The starting design was a nanobody modelled against a mostly helical surface of the cohesin loading complex subunit SCC4 homolog.

Target sequence: MLAAVLPTTNPIVSSSSQEQARWWLPYYTKWAMENDHSQPLTGKQALNILHMAIEPILAHGAVLDKGRAMFLVAKCQVASAASYSPQKKTEALESAILNLNEAKTYFGMVDCKEQIRDILYLQARLYNSLGRVQERNKCSMLFRQIHQELPSHGVSLLLRL

Starting nanobody: QVQLQESGGGLVQAGESLRLSCAASGGTSSIQAMGWFRQAPGKEREFVASIMVIDEYTYAMDFVKGRFTISRDNSKNTLYLQMNSLKPEDTAVYYCAAGRRYSSFGDQNGADYWGQGTQVTVSS

Predicted complex (target, then binder):
Amino acid sequence: MLAAVLPTTNPIVSSSSQEQARWWLPYYTKWAMENDHSQPLTGKQALNILHMAIEPILAHGAVLDKGRAMFLVAKCQVASAASYSPQKKTEALESAILNLNEAKTYFGMVDCKEQIRDILYLQARLYNSLGRVQERNKCSMLFRQIHQELPSHGVSLLLRL
Amino acid sequence: QVQLQESGGGLVQAGESLRLSCAASGGTSSIQAMGWFRQAPGKEREFVASIMVIDEYTYAMDFVKGRFTISRDNSKNTLYLQMNSLKPEDTAVYYCAAGRRYSSFGDQNGADYWGQGTQVTVSS
């Protein structure tokens, strides 16, 4: 069923069809959760689908894809947590933070500062929800530090057009 | 520092059931997956079944599917393996394992913590 809705062509430049297939599954899960109301998935349904892809991605995927997959896992955990009891919600948010740390490690290996910034923003929101003020403040500080490194380059890029 | 303690092993006759337990203690908030492995005499340790702690997704190898059920008690940080219809080839030392990564233990060495093991012996 999911294979029937996935594109059959390469949407980006890639070196193998196996890598392309692994690349698509996390993006399809995110797309279906956020943008395609004709196929509404809960966070739990998205995690079930992602379980089929996560192990192959972590075993054989490129570092960038590993980072994207772990980031998506954390987002799905946060979305699923809305329906949980208070105790299970706390555990799910703590688990999401750990998966975000792993994603940051992967993105750090490839110097993907924009993704690290976005992860820090989400981590700050999660720590705030958990009442962990010191950890929230640290994530916010690191977010601002990376954000300051990025925006001036965007203006320079526009002047080249 | 996570510690894992197995219990519930023993000697049973073929066709009987056993329930293994694994109590987790110490820094358990970092655990994202738990599972069971087994090692028969003269064989390599092999994966049996796993559970993701938060979303409770379970995975079990085909050789135990339908006979063994993995479960977890959320309130006690205790992992269980219900083993039904036991066969002599299920004789092994059974190990509890836990990992910090969100991934199944299947084809990957994702286990960070191990118990000491509990002996299960199935006689005819």

With each chain numbered sequentially, the binder's CDR1 hydrogen-bonded through Gln32 to target Ser95 and Asn99. In CDR2, Met52 and Tyr57 leaned on target His51, Asp55 met target Leu47, and Ile54 lay against target Glu91 and Ala92, with a backbone hydrogen bond to Lys88. In CDR3, Arg101 formed a salt bridge with target Glu102, Tyr102 touched target Val73 and hydrogen-bonded to His51, and Ser104 hydrogen-bonded to target Glu55.

All structures and binding effects here came from a structure prediction model, and none was measured. Each mutant added swaps to the incumbent, the best binder so far, and was compared with it.

## Mutant 1

The predicted effect of p.Met52Leu with p.Tyr57Ser was strongly negative. Both original side chains had rested on target His51, and the mutant could not be placed reliably. Trading an aromatic ring for a small serine may have removed support there.

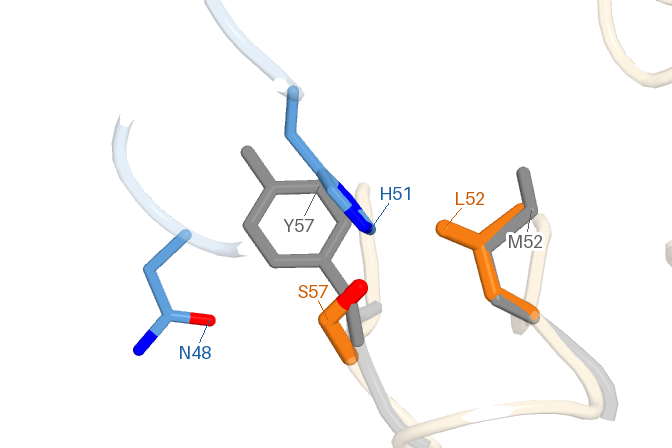
The swaps p.Tyr57Ser and p.Met52Leu laid onto the earlier pose near target Asn48 and His51, with old side chains gray, new ones orange and target residues blue. Here and below, any dashes link polar atoms that lie close in one sampled model; the discussion ignores those that don't recur across predictions.

## Mutant 2

With p.Tyr102Gln and p.Ser104Lys, computed binding went down sharply. No dependable pose emerged. Glutamine can hydrogen-bond, but lacks the ring that had covered target His51 and Val73; the serine hydroxyl that bonded to target Glu55 was also gone.

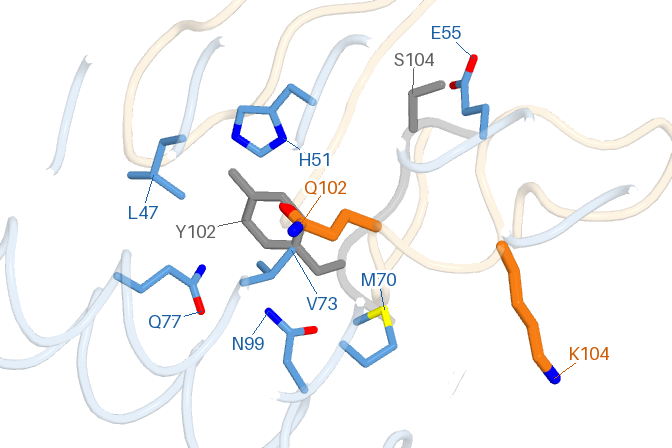
The swaps p.Tyr102Gln and p.Ser104Lys near target His51, Glu55 and Val73.

## Mutant 3

Pairing p.Arg101Gly with p.Ser104Ala had a large negative predicted effect. The swaps removed the groups that had engaged target Glu102 and Glu55, and placement became uncertain, suggesting that this acidic patch needs polar partners.

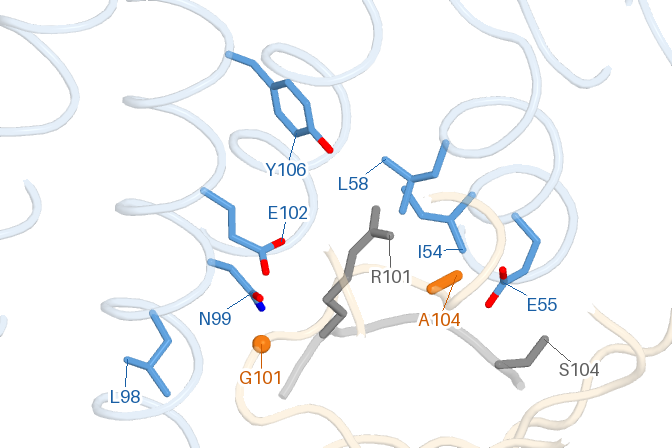
The swaps p.Arg101Gly and p.Ser104Ala near target Glu55 and Glu102.

## Mutant 4

After p.Ile54Met and p.Tyr57Val, computed binding went down. Isoleucine had fitted against target Glu91 and Ala92, and tyrosine against target His51. Without a trustworthy pose, the flexible methionine and the shorter valine both remained suspects.

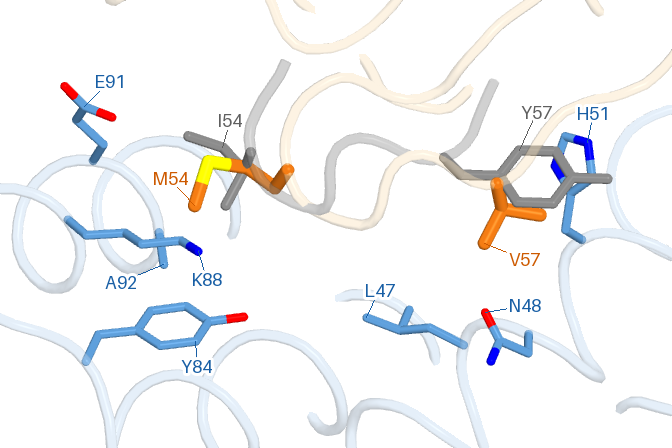
The swaps p.Ile54Met and p.Tyr57Val near target His51, Glu91 and Ala92.

## Mutant 5

For p.Tyr57Phe with p.Tyr102His, the predicted effect was strongly negative. Both tyrosines had contacted target His51. Although the replacements were aromatic, no reliable pose was found, so a hydroxyl or ring size may have mattered.

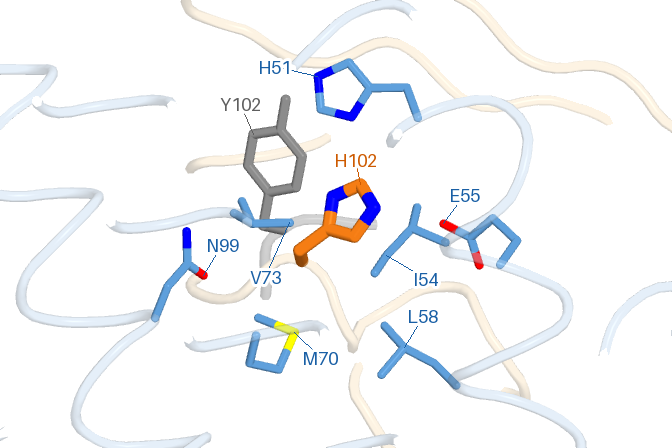
The swap p.Tyr102His near target His51 and Val73.

## Mutant 6

The swaps p.Asp55Glu and p.Ser103Arg sent computed binding sharply up. Longer by one carbon, binder Glu55 kept contact with target Leu47, reached His51 and hydrogen-bonded to Gln77. Where serine had only grazed target Leu58, Arg103 lay against it and formed a salt bridge with target Glu102.

Binder Glu56 also gained a salt bridge to target Lys88, while binder Met52 left target His51. Greater reach and matching charges plausibly helped, and both swaps were carried forward.

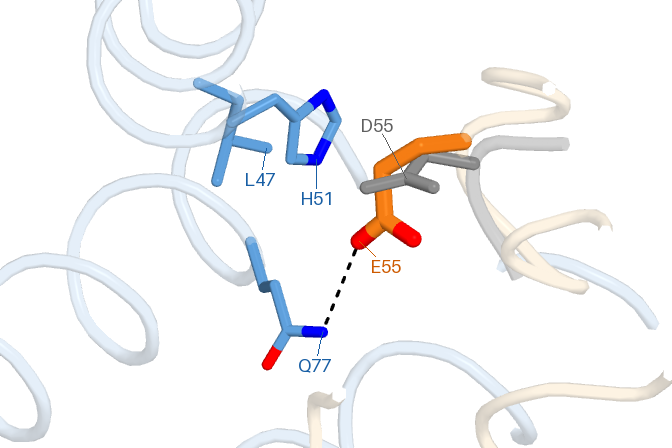
The swap p.Asp55Glu near target Leu47, His51 and Gln77.

## Mutant 7

Combining p.Tyr102Trp and p.Asp107Asn brought computed binding down. Tryptophan spread across target Leu47, Leu50, His51, Ile54 and Val73, but the tyrosine's hydrogen bond to His51 vanished, as did binder Ser104's to target Glu55. Binder position 107 had no lasting contact either way. The lost bonds may have outweighed the broader packing.

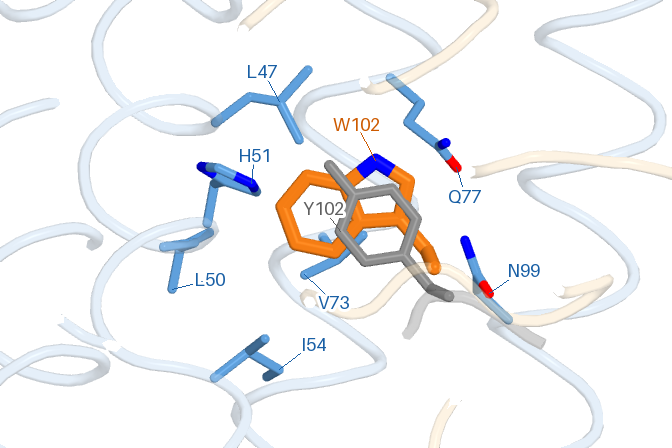
The swap p.Tyr102Trp near target Leu47, Leu50, His51 and Val73.

## Mutant 8

Together, p.Ser30Ile, p.Tyr102Leu, p.Arg103Gln and p.Phe105Gln had a strongly negative predicted effect. The pose shifted, leaving binder Ile30 and Leu102 without steady partners and both new glutamines at target Glu55. Binder Arg100 took over the salt bridge to target Glu102, apparently too little compensation.

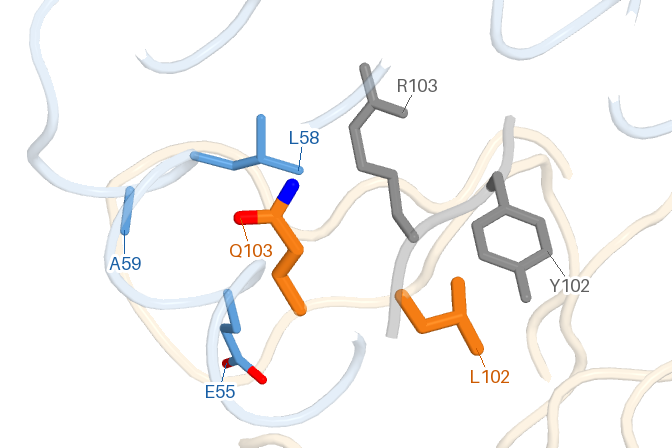
The swaps p.Arg103Gln and p.Tyr102Leu near target Glu55 and Leu58, with the old binder laid onto the new pose.

## Mutant 9

With p.Arg103Ser and p.Ser104Pro, computed binding went down. Binder Ser103 hydrogen-bonded to target Glu55 but gave up arginine's hold on target Leu58 and Glu102. Proline, lacking both a hydroxyl and a backbone NH, touched target Glu55 without the former hydrogen bonds. Either loss could explain the decline.

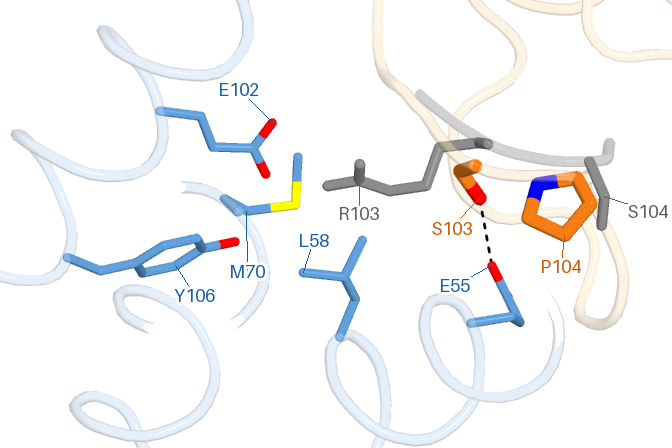
The swaps p.Arg103Ser and p.Ser104Pro near target Glu55, Leu58 and Glu102.

## Mutant 10

The predicted effect of p.Ile54Val, p.Tyr102Trp, p.Ser104Lys and p.Gly106Lys was positive. Binder Trp102 covered target Leu47, Leu50, His51, Ile54, Val73 and Asn99. Binder Lys104 lay along target His51 and Glu55, keeping a backbone hydrogen bond to that glutamate, to which binder Lys106 added a salt bridge. Valine preserved most of isoleucine's contacts, though not target Tyr84.

Unlike in mutant 7, tryptophan arrived with target Glu55 well engaged, which may explain the difference. All four swaps entered the incumbent.

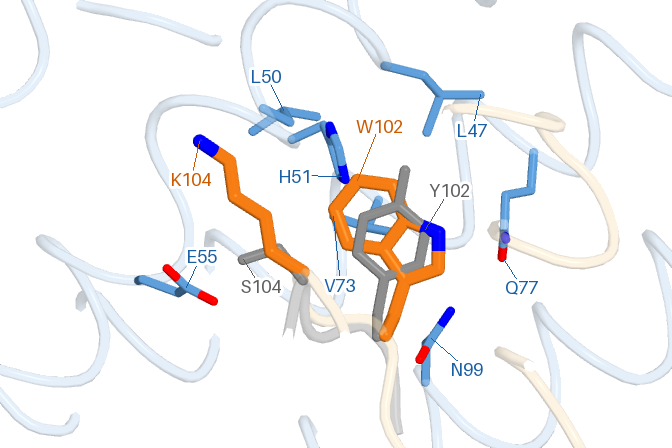
The swaps p.Tyr102Trp and p.Ser104Lys near target His51, Glu55 and Val73.

## Mutant 11

Under p.Ser30Leu, p.Gln32Val, p.Trp102Tyr and p.Arg103His, computed binding went down steeply. The pose was unresolved, but valine cannot make glutamine's hydrogen bonds to target Ser95 and Asn99, and a mostly neutral histidine is a poor salt-bridge partner for target Glu102.

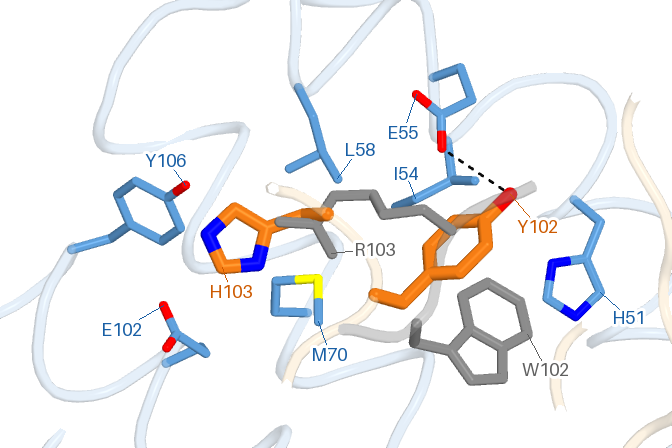
The swaps p.Trp102Tyr and p.Arg103His near target His51, Leu58 and Glu102.

## Mutant 12

Introducing p.Val53Trp and p.Asp107Asn left computed binding essentially unchanged. Valine had only brushed target Glu91, and neither new residue held a steady contact. Binder Tyr57 gained a hydrogen bond to the backbone of target Lys44, but the incumbent stayed.

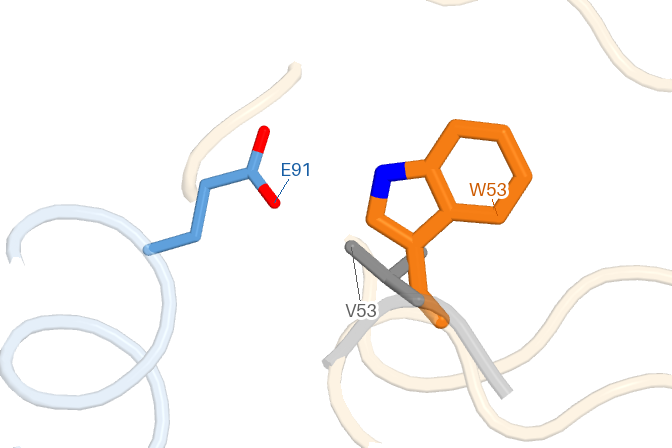
The swap p.Val53Trp near target Glu91.

## Mutant 13

For p.Tyr59Lys with p.Trp102Ala, the predicted effect was strongly negative. Binder Tyr59 had hydrogen-bonded to target His51, and Trp102 had covered the neighbouring hydrophobic patch. Removing both rings probably hollowed out the interface, and no convincing pose remained.

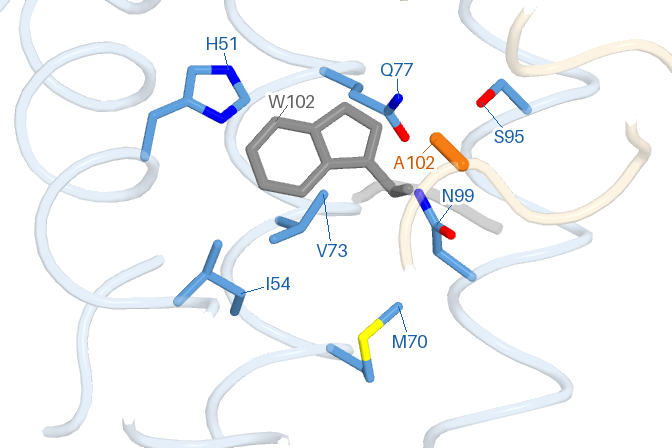
The swap p.Trp102Ala near target His51, Ile54 and Val73.

## Mutant 14

The pair p.Trp102Phe and p.Lys104Arg took computed binding down. The smaller ring no longer reached target Leu47, Leu50 or Asn99, and arginine, despite keeping the charge, merely skimmed target His51 and Glu55. Binder Gln32 also lost its hydrogen bond to target Ser95.

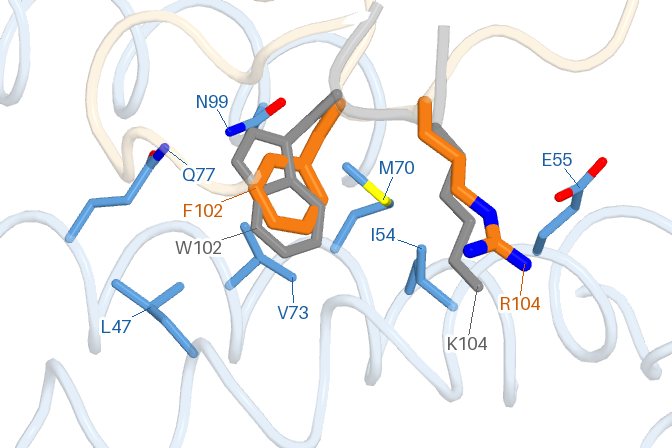
The swaps p.Trp102Phe and p.Lys104Arg near target Ile54, Glu55 and Val73.

## Mutant 15

With p.Ser29Trp, p.Tyr57Val, p.Trp102Gly and p.Arg103His, computed binding went far down. The nanobody adopted a different pose, with its Trp29 against target Asp111, Lys113, Ile116 and Ile146, while the other swapped positions lost their former contacts. The new patch probably reflected lost anchoring.

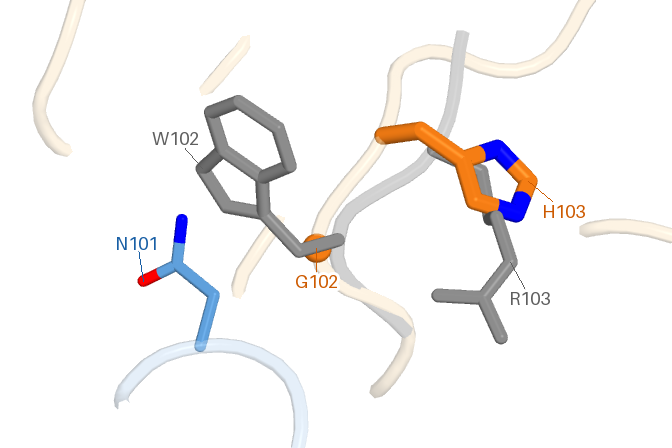
The swaps p.Trp102Gly and p.Arg103His near target Asn101, with the old binder laid onto the new pose.

## Mutant 16

The predicted effect of p.Val54Leu with p.Trp102Tyr was negative. Leucine reached target Gln77 and Tyr84 but lost the backbone hydrogen bond to Lys88. Tyrosine retained only target Ile54 and Val73, and binder Gln32 lost its bond to target Ser95 and its contact with Leu98.

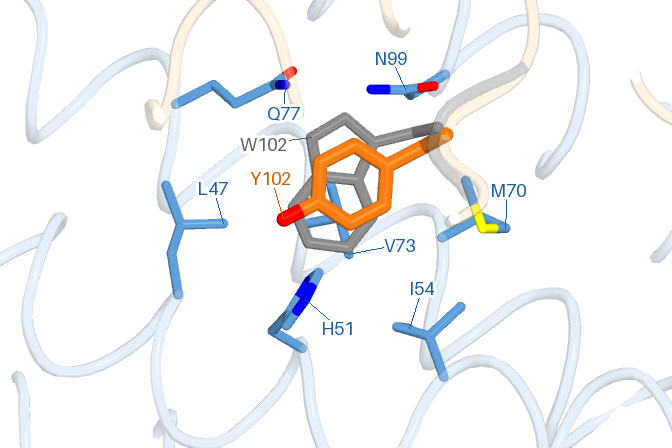
The swap p.Trp102Tyr near target His51, Ile54 and Val73.

## Mutant 17

After p.Trp102Glu and p.Lys104Ser, computed binding went down heavily. The mutant had no credible pose. Serine had served at binder position 104 before, so the likelier cause was a carboxylate replacing tryptophan on a largely hydrophobic patch.

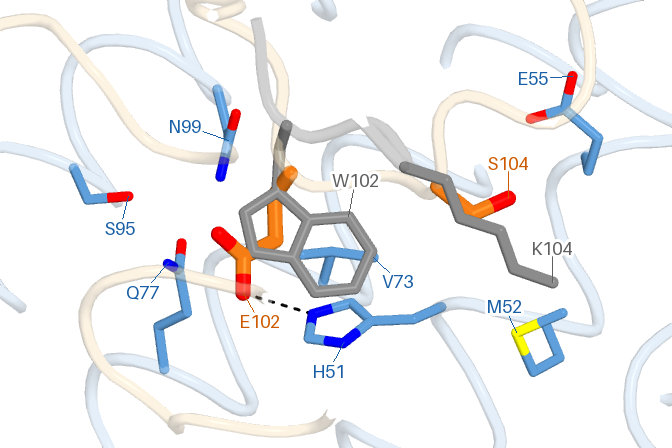
The swaps p.Trp102Glu and p.Lys104Ser near target His51, Glu55 and Val73.

## Mutant 18

With p.Val53Trp and p.Gly110Asp, computed binding went up. Tryptophan, like valine, only brushed target Glu91, and binder position 110 still had no steady partner. Binder Arg103 gained contact with target Glu55, and binder Lys104 moved from target His51 to Met52. These contacts do not clearly explain the gain. Both swaps were kept.

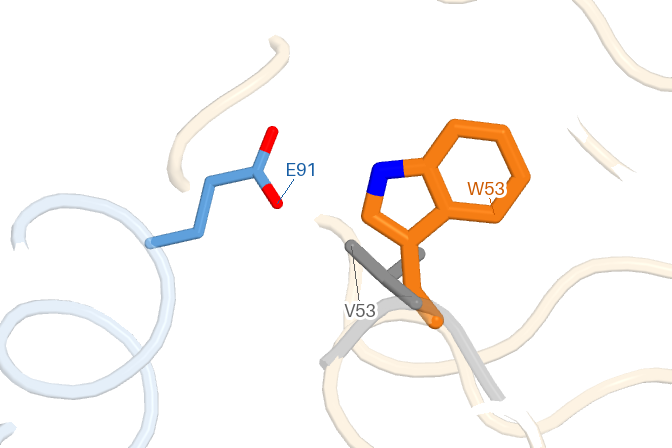
The swap p.Val53Trp beside target Glu91.

## The resulting design

Mutant 18 was the best overall, with predicted binding far above the start. It carried p.Val53Trp, p.Ile54Val, p.Asp55Glu, p.Tyr102Trp, p.Ser103Arg, p.Ser104Lys, p.Gly106Lys and p.Gly110Asp.

Final nanobody: QVQLQESGGGLVQAGESLRLSCAASGGTSSIQAMGWFRQAPGKEREFVASIMWVEEYTYAMDFVKGRFTISRDNSKNTLYLQMNSLKPEDTAVYYCAAGRRWRKFKDQNDADYWGQGTQVTVSS

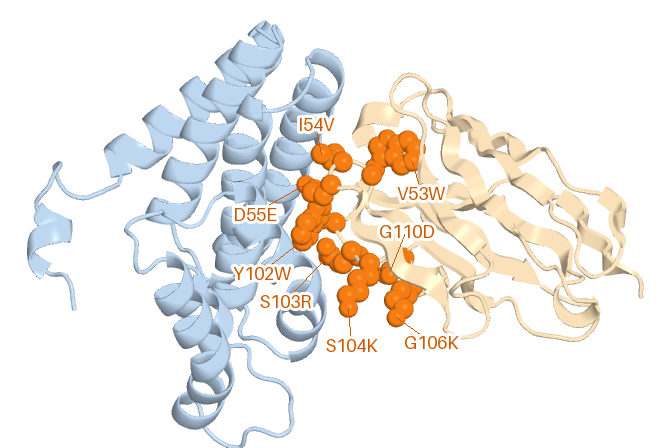
The whole final complex, with the target pale blue, the binder pale orange and side chains that differ from the start as orange spheres.

The predictions favored a large aromatic at binder position 102, covering the hydrophobic patch beside target His51. Tryptophan did best when nearby residues also engaged target Glu55. Around target His51, they favored keeping the binder's Tyr57 and Tyr59. For the acidic patch of target Glu55 and Glu102, they favored a basic CDR3, with arginine at 103 and a residue at 104, such as lysine, that preserved the backbone hydrogen bond.

Further support came from binder Gln32 bonding to target Ser95 and Asn99, a compact branched residue at binder position 54, and binder Glu55 reaching target Gln77. Salt bridges joined binder Glu56 to target Lys88 and binder Arg72 to target Glu91.

The predictions disfavored mutants that put a small, aliphatic or polar residue at binder position 102, removed Arg103, placed proline at 104, or replaced Tyr57 or Tyr59. Because swaps always came in groups, each of these preferences is an inference from combinations.